# A nanobody against a Xenorhabdus DUF551 protein

The starting nanobody sat against a mostly loop-built surface of a DUF551 domain-containing protein from Xenorhabdus.

Target: MIKINQSELLVAILNEAARQNSGIEIEGHQFNEITKAADLICAVLEGKAIEQQMIPWVNVQDRMPVDDDGYSPPCLVYVSCGSLSGGGYDHWDTNINQWSVHENDEVTHWCYMTDIPAPVTKEKQP

Starting nanobody: QVQLVESGGGVVQAGGSLRLSCAASGSTSGIVVTAWYRQAPGNVRRLVAAIKIRGGKLNYEDSVRGRFTISRDNAENTVSLQMNSLKPEDTAIYYCNVRYHDFRLFRLYQSWGQGTQVTVSS

The two are predicted to dock like this:
């Protein structure tokens, strides 16, 4: 997981700017613009990291879902079959070591349905 | 809701054969796996054989492989277990089982039959 500390990024940008411009003071309006740029960069990098981890995919080669009385809790599965790919719903059946619906070789990743993050909604400030 | 009715149990001599049948009724469109389990006295219920509906892949307990054959009649929503070369160790209550998905609620349900007794005498 990539975590970006905005304060650390800001300090790094300011230190590099100071290093390249040796002895130049940063004026208040320049500091504000550098802070805005750092905030934007953090938001973009965090957005890309969040998108990559929005669904906490587990590779089937790493581990399979846990048993809950002969089959797993409900899973989101990523299915790749020839030219078709996409999300599906399944359970891992531990009695037969098979996905209940999909063929084993067409499922590459899974995650528990309960681990899917809630959608982000716009919050209005009271 | 899926309802299951087993038939075909009984008493047979060692080396003999029996065929169990299980009819499914009700909301059967979501069935993804059909299976037979058995429970010997004093033991837990264990999988004997299963059919995964998509692809038709079969699964058998090691002790019955080559002797038992599970099959499904798609038109009649029935599953059968042909049991050949029966041994006294096969004596148990046999249960039909289905696993079915509710794709609206993302849930898996199981239905069990009432069980049918198979007794293999030496």
């Amino acid at each position: 997981m990539i975590k970006i500390n905005q304060s650390e990024l800001l300090v790094a940008i300011l230190n590099e700017a100071a290093r390249q411009n040796s002895g130049i003071e940063i004026e208040g309006h320049q500091f504000n613009e550098i802070t805005k740029a750092a905030d934007l960069i953090c938001a973009v990098l965090e957005g890309k990291a969040i998108e990559q981890q929005m669904i906490p995919w587990v590779n089937v080669q790493d581990r399979m879902p846990v048993d809950d009385d002969g089959y797993s809790p409900p899973c989101l599965v990523y299915v790749s079959c020839g030219s078709l790919s996409g999300g599906g719903y399944d359970h891992w059946d531990t009695n037969i070591n098979q996905w209940s619906v999909h063929e084993n070789d067409e499922v590459t990743h899974w995650c528990y349905m309960t681990d899917i993050p809630a959608p982000v909604t716009k919050e209005k400030q009271p | 809701q899926v309802q299951l009715v087993e038939s075909g149990g009984g008493v047979v001599q060692a080396g003999g054969s029996l065929r169990l049948s299980c009819a499914a009724s009700g909301s059967t469109s979501g069935i993804v796996v059909t299976a037979w389990y058995r429970q010997a006295p004093g033991n837990v219920r264990r999988l004997v054989a299963a059919i995964k509906i998509r692809g038709g892949k079969l699964n058998y307990e090691d002790s019955v492989r080559g002797r038992f054959t599970i099959s499904r009649d798609n038109a009649e929503n029935t599953v059968s277990l042909q049991m050949n070369s029966l041994k006294p160790e096969d004596t148990a209550i046999y249960y039909c089982n289905v696993r079915y998905h509710d794709f609206r609620l993302f849930r898996l349900y199981q239905s069990w039959g009432q069980g049918t007794q198979v007794t293999v005498s030496s």

Its CDR3 lay across the target's Tyr71, Tyr89 and His91 and formed a salt bridge with Asp93, while CDR1 and CDR2 met the stretch from Ile96 to Glu106. Numbering runs sequentially along each chain, and all replacements are in the nanobody. Every structure and change in binding described here was computed, not measured.

## CDR3 and the neighbouring loops

Put simply, changing histidine 101 to valine, aspartate 102 to serine and phenylalanine 106 to tyrosine made the nanobody stick more tightly in the prediction. Val101 kept the target's Tyr89, exchanging Asp90 and His91 for the target's own Val101. Ser102 still only grazed Tyr89, and Tyr106 retained Tyr89 and Met113. A less polar loop may have suited this greasy patch, though no replacement was isolated. This mutant became the current lead.

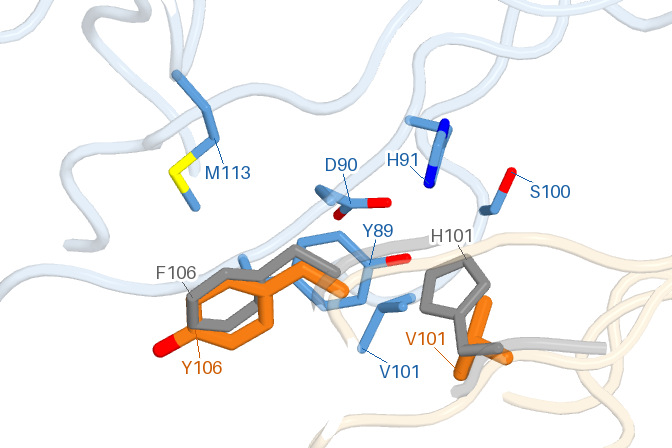
Histidine 101 to valine and phenylalanine 106 to tyrosine near target Tyr89, His91 and Met113, with old side chains gray, new ones orange and target residues blue. These views use one predicted model apiece and draw its polar contacts as dashes; some don't hold up in repeat predictions, and the text doesn't count them.

Lysine 52 to arginine, asparagine 59 to glycine and leucine 108 to glutamate yielded a much looser predicted binder, with no reliable placement. Lys52 had hydrogen-bonded to the target backbone at Trp99 and His102, Asn59 had touched Ile96, and Leu108 had rested against Tyr71 and His91. Any of these could have been disturbed.

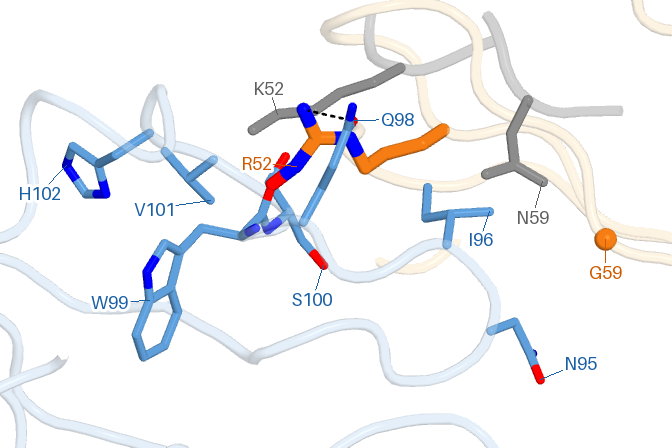
Lysine 52 to arginine and asparagine 59 to glycine near target Ile96, Trp99 and His102.

Relative to the current lead, valine 33 to isoleucine with tyrosine 106 to phenylalanine left the modelled interaction about the same. Ile33 reached the target's Asp93 and Ser100 as well as Ile96, and Phe106 kept Tyr89 and Met113, suggesting that the hydroxyl mattered little. Neither was carried forward.

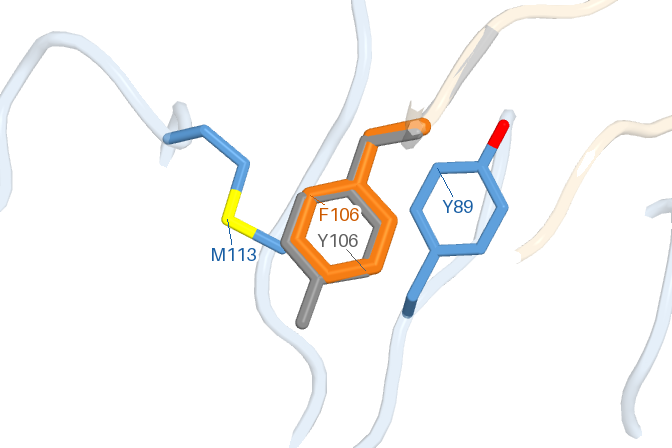
Tyrosine 106 to phenylalanine beside target Tyr89 and Met113.

The mutant with valine 33 to methionine, phenylalanine 103 to leucine and leucine 108 to proline was a far weaker predicted binder, and its position was uncertain. Phe103 had lain against the target's Tyr89 and Val101. Losing that ring, or constraining the backbone with proline beside the target's Tyr71, might have been responsible.

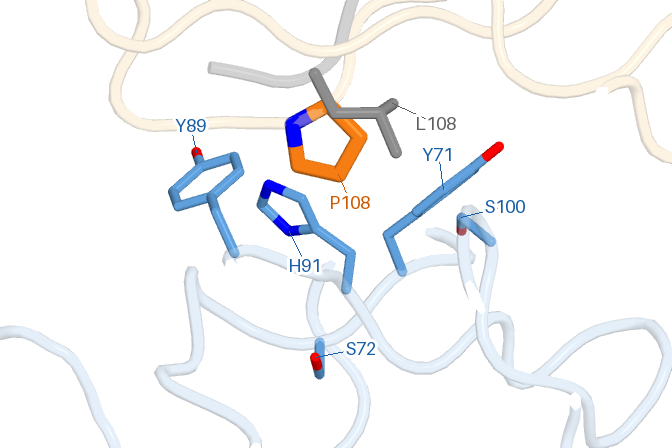
Leucine 108 to proline near target Tyr71, Tyr89 and His91.

With valine 32 to tyrosine and lysine 57 to arginine, the nanobody was a much weaker computed hit than the current lead. No dependable pose emerged. Val32 had nestled against the target's Ser100 and Val101, where a ring may not fit, although Lys57's contact with Gln98 was also at stake.

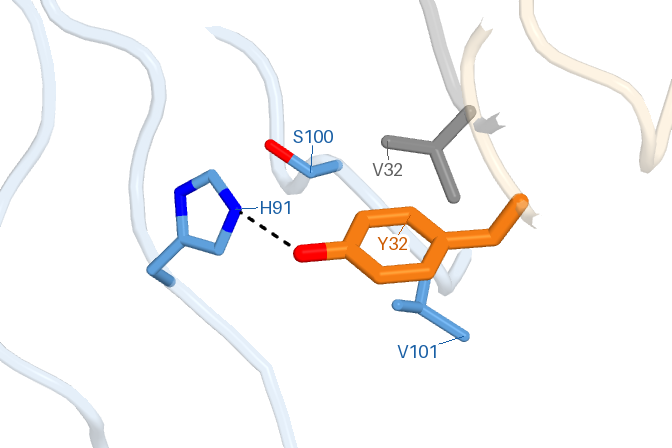
Valine 32 to tyrosine near target His91, Ser100 and Val101.

## Around the target's Tyr89 and Val101

Changing phenylalanine 103 to proline and tyrosine 106 to phenylalanine made the nanobody stick less tightly in the model and left its placement unclear. Since Phe106 had been tolerated earlier, suspicion fell on proline, which removed the ring meeting the target's Tyr89 and Val101.

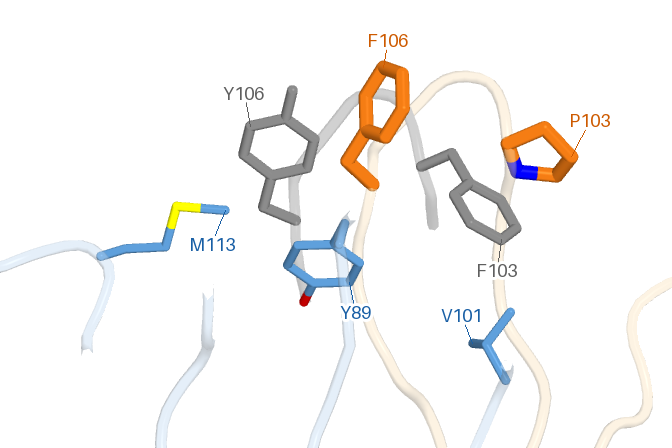
Tyrosine 106 to phenylalanine and phenylalanine 103 to proline near target Tyr89, Val101 and Met113.

Arginine 99 to lysine, tyrosine 106 to alanine and leucine 108 to valine yielded a far looser predicted binder that could not be placed with confidence. Lysine preserved the charge facing the target's Asp93, but alanine and valine plausibly withdrew bulk from Tyr89, Met113, Tyr71 and His91.

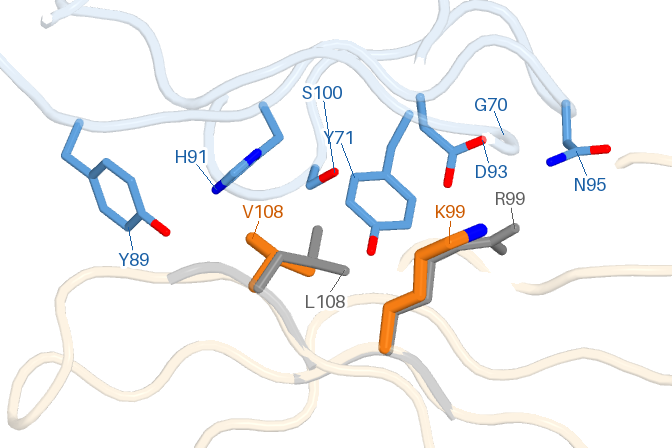
Arginine 99 to lysine and leucine 108 to valine near target Tyr71, His91 and Asp93, with the mutant laid onto the earlier design's pose.

Relative to the current lead, tyrosine 106 to phenylalanine with arginine 107 to asparagine weakened the predicted interaction, leaving no trustworthy pose. Asparagine was the likelier cause. However, Arg107 had bonded to the target's Tyr89 through its backbone, so the contacts did not explain the loss.

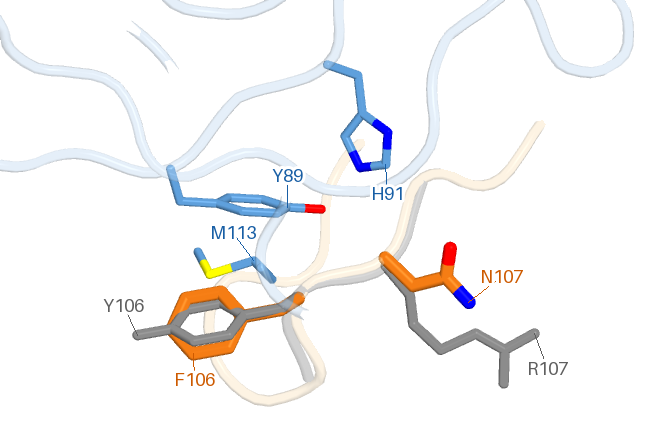
Tyrosine 106 to phenylalanine and arginine 107 to asparagine near target Tyr89, His91 and Met113.

The mutant carrying valine 32 to isoleucine, glycine 55 to asparagine and phenylalanine 103 to leucine was a far weaker binder in the calculation, with an unresolved position. It enlarged a side chain beside the target's Ser100, replaced a flexible glycine near Glu103 and again removed the ring against Tyr89. Their effects could not be separated.

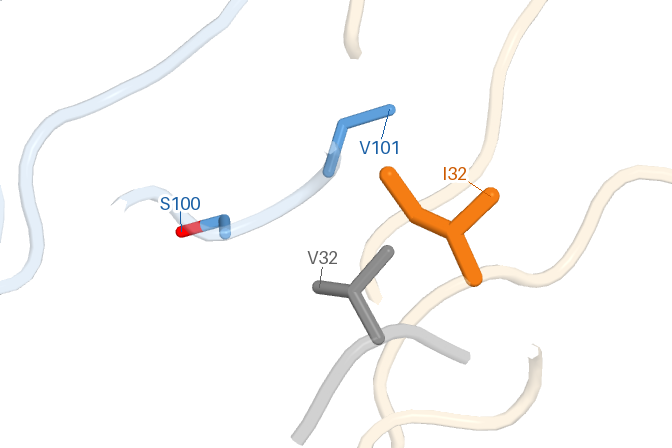
Valine 32 to isoleucine beside target Ser100 and Val101.

With valine 32 to methionine and serine 102 to threonine, the nanobody was a much weaker predicted hit and found no convincing pose. Ser102 had hardly reached the target's Tyr89, so crowding by methionine at Ser100 and Val101 seemed the better explanation.

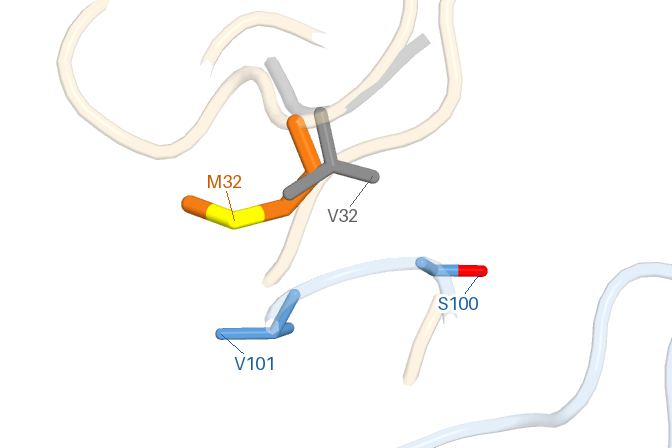
Valine 32 to methionine beside target Ser100 and Val101.

## Around the target's Tyr71 and Asp93

Changing arginine 99 to lysine and leucine 108 to methionine made the nanobody stick more tightly in the prediction. Lys99 kept the salt bridge to the target's Asp93, touched Tyr71 and hydrogen-bonded to the Gly70 backbone. Met108 retained Tyr71 and His91, adding a bond from its own backbone to Tyr71, and the nanobody's Gln110 bonded to the target backbone at Asp69. These flexible side chains perhaps let CDR3 settle closer, outweighing lost links to the target's Glu103 and Met113. The pair entered the current lead.

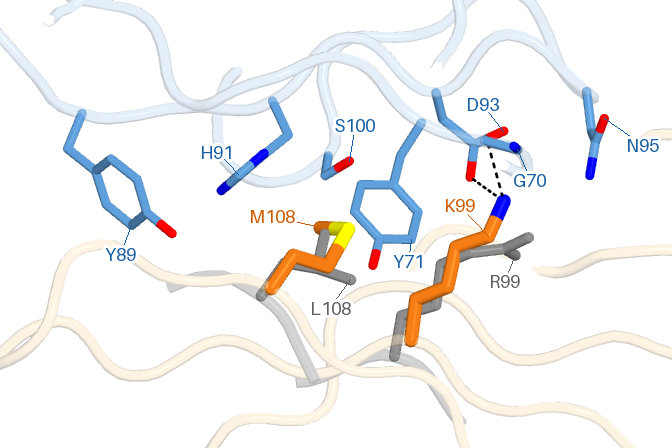
Arginine 99 to lysine and leucine 108 to methionine near target Gly70, Tyr71, His91 and Asp93.

Valine 33 to isoleucine with arginine 107 to lysine yielded a predicted binder equivalent to the current lead, and neither was kept. Ile33 again added the target's Asp93 and Ser100 without evident benefit. Lys107 preserved the backbone bond to Tyr89, hinting that a long, basic side chain suited this position better than asparagine.

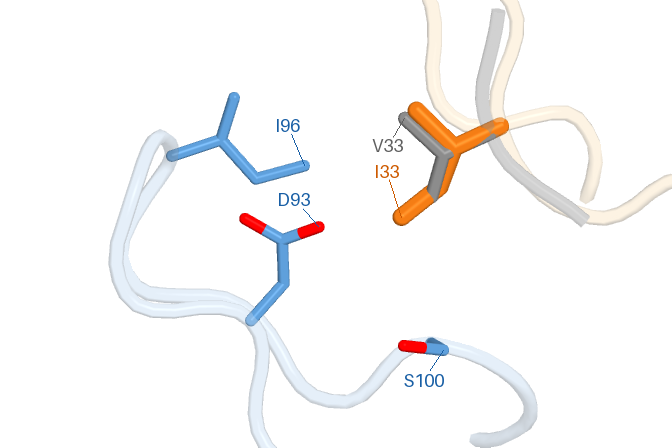
Valine 33 to isoleucine near target Asp93, Ile96 and Ser100.

Relative to the current lead, lysine 99 to glutamate with phenylalanine 103 to methionine made the computed interaction far weaker and the pose unreliable. An acid replaced the salt-bridge partner of the target's Asp93, probably causing repulsion, while Tyr89 again lost its neighbouring ring.

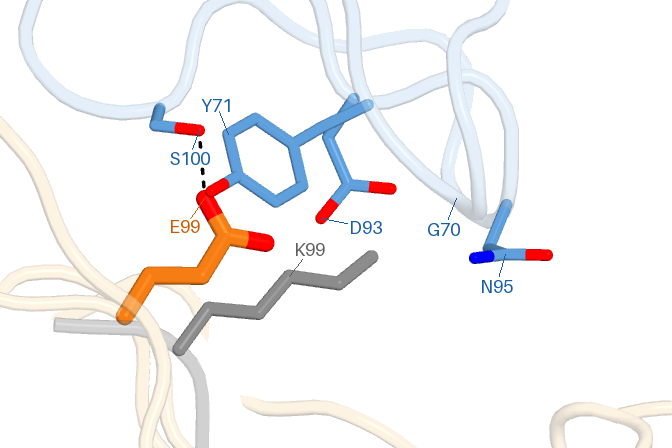
Lysine 99 to glutamate near target Gly70, Tyr71 and Asp93.

The mutant with lysine 99 to glutamate and methionine 108 to tryptophan was also a far weaker predicted binder. Glu99 hydrogen-bonded to the target's His91 and Ser100 but sat close to the like-charged Asp93. Trp108 left Tyr71 and spread across Pro74, Tyr89, Asp90, His91 and Val101, while the nanobody's Arg107 lost its backbone bond. The broader contact apparently could not offset the repulsion and lost bonds.

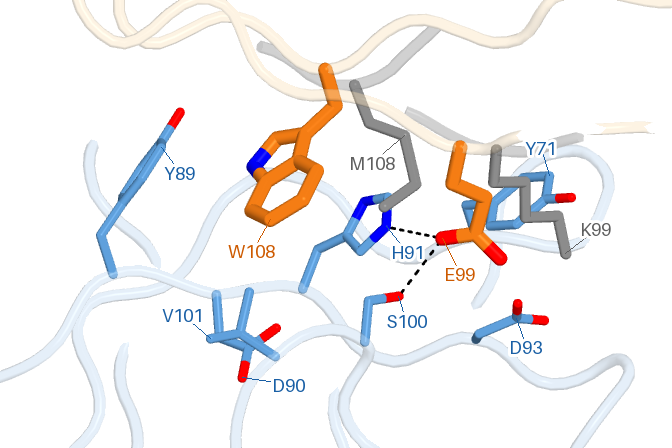
Methionine 108 to tryptophan and lysine 99 to glutamate near target Tyr71, Tyr89, His91 and Asp93.

## The acidic edge and the CDR3 contacts

With glycine 30 to asparagine and lysine 57 to histidine, the nanobody was a stronger predicted hit and became the current lead. His57 traded lysine's contact with the target's Gln98 for a hydrogen bond to Glu103, and the nanobody's Lys52 gained one to Gln98. That rearrangement may explain the gain, although position 30, which made no steady contact before or after, could have helped indirectly.

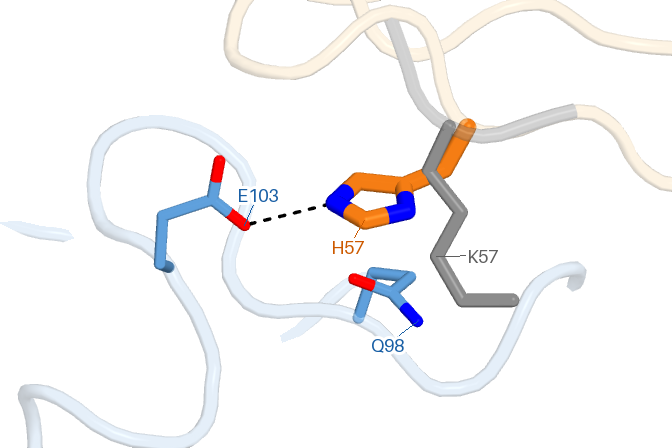
Lysine 57 to histidine near target Gln98 and Glu103.

Changing lysine 99 to leucine and tyrosine 106 to leucine made the nanobody stick far less tightly in the model, with no settled placement. Leu99 could supply neither the salt bridge to the target's Asp93 nor the bond to Gly70, and Leu106 removed a ring from Tyr89 and Met113.

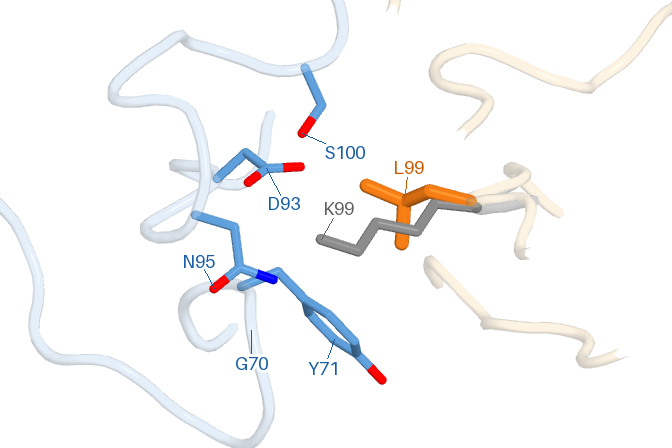
Lysine 99 to leucine near target Gly70, Tyr71 and Asp93, with the mutant laid onto the earlier design's pose.

Glycine 55 to arginine with phenylalanine 103 to leucine yielded a far looser predicted binder. Where glycine had only brushed the target's Glu103, Arg55 formed salt bridges with Glu103, Asp105 and Glu106. But Leu103 scarcely reached Tyr89, and the nanobody's Val101 lost it too. Exposed salt bridges probably could not repay that lost packing, though removing glycine may itself have been costly.

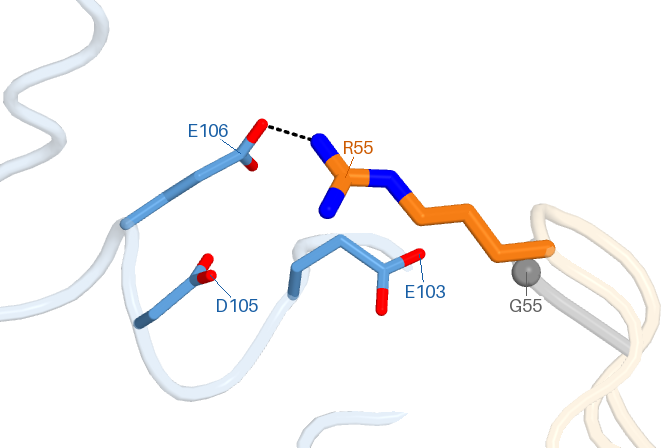
Glycine 55 to arginine near target Glu103, Asp105 and Glu106.

## What the target wants

The best design carried Asn30, His57, Lys99, Val101, Ser102, Tyr106 and Met108. It was predicted to bind far better than the start, with moderate confidence in its interface.

Final nanobody: QVQLVESGGGVVQAGGSLRLSCAASGSTSNIVVTAWYRQAPGNVRRLVAAIKIRGGHLNYEDSVRGRFTISRDNAENTVSLQMNSLKPEDTAIYYCNVKYVSFRLYRMYQSWGQGTQVTVSS

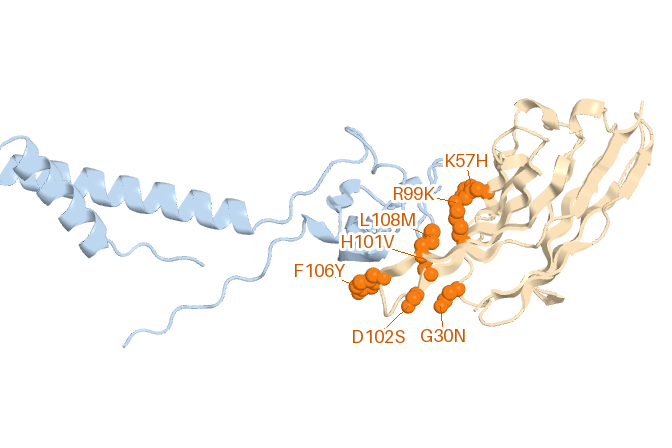
The final complex, with the target pale blue, the nanobody pale orange and side chains that differ from the start as orange spheres.

The predictions favored a CDR3 that covered the target's Tyr89 with valine at 101, phenylalanine at 103 and either tyrosine or phenylalanine at 106. They favored a positive charge at 99 facing the target's Asp93, best as lysine paired with methionine at 108 against Tyr71 and His91, and a basic residue at 107. Elsewhere, the best models kept a small valine at 32, Lys52 bonding to the target backbone, and Arg54 and His57 meeting its Glu106 and Glu103.

The predictions argued against acidic or hydrophobic residues at 99, larger side chains at 32, prolines in CDR3, and losing glycine 55 or either ring at 103 and 106. Because replacements always came in combination, these preferences remain inferences, but extra contacts alone did not ensure better predicted binding.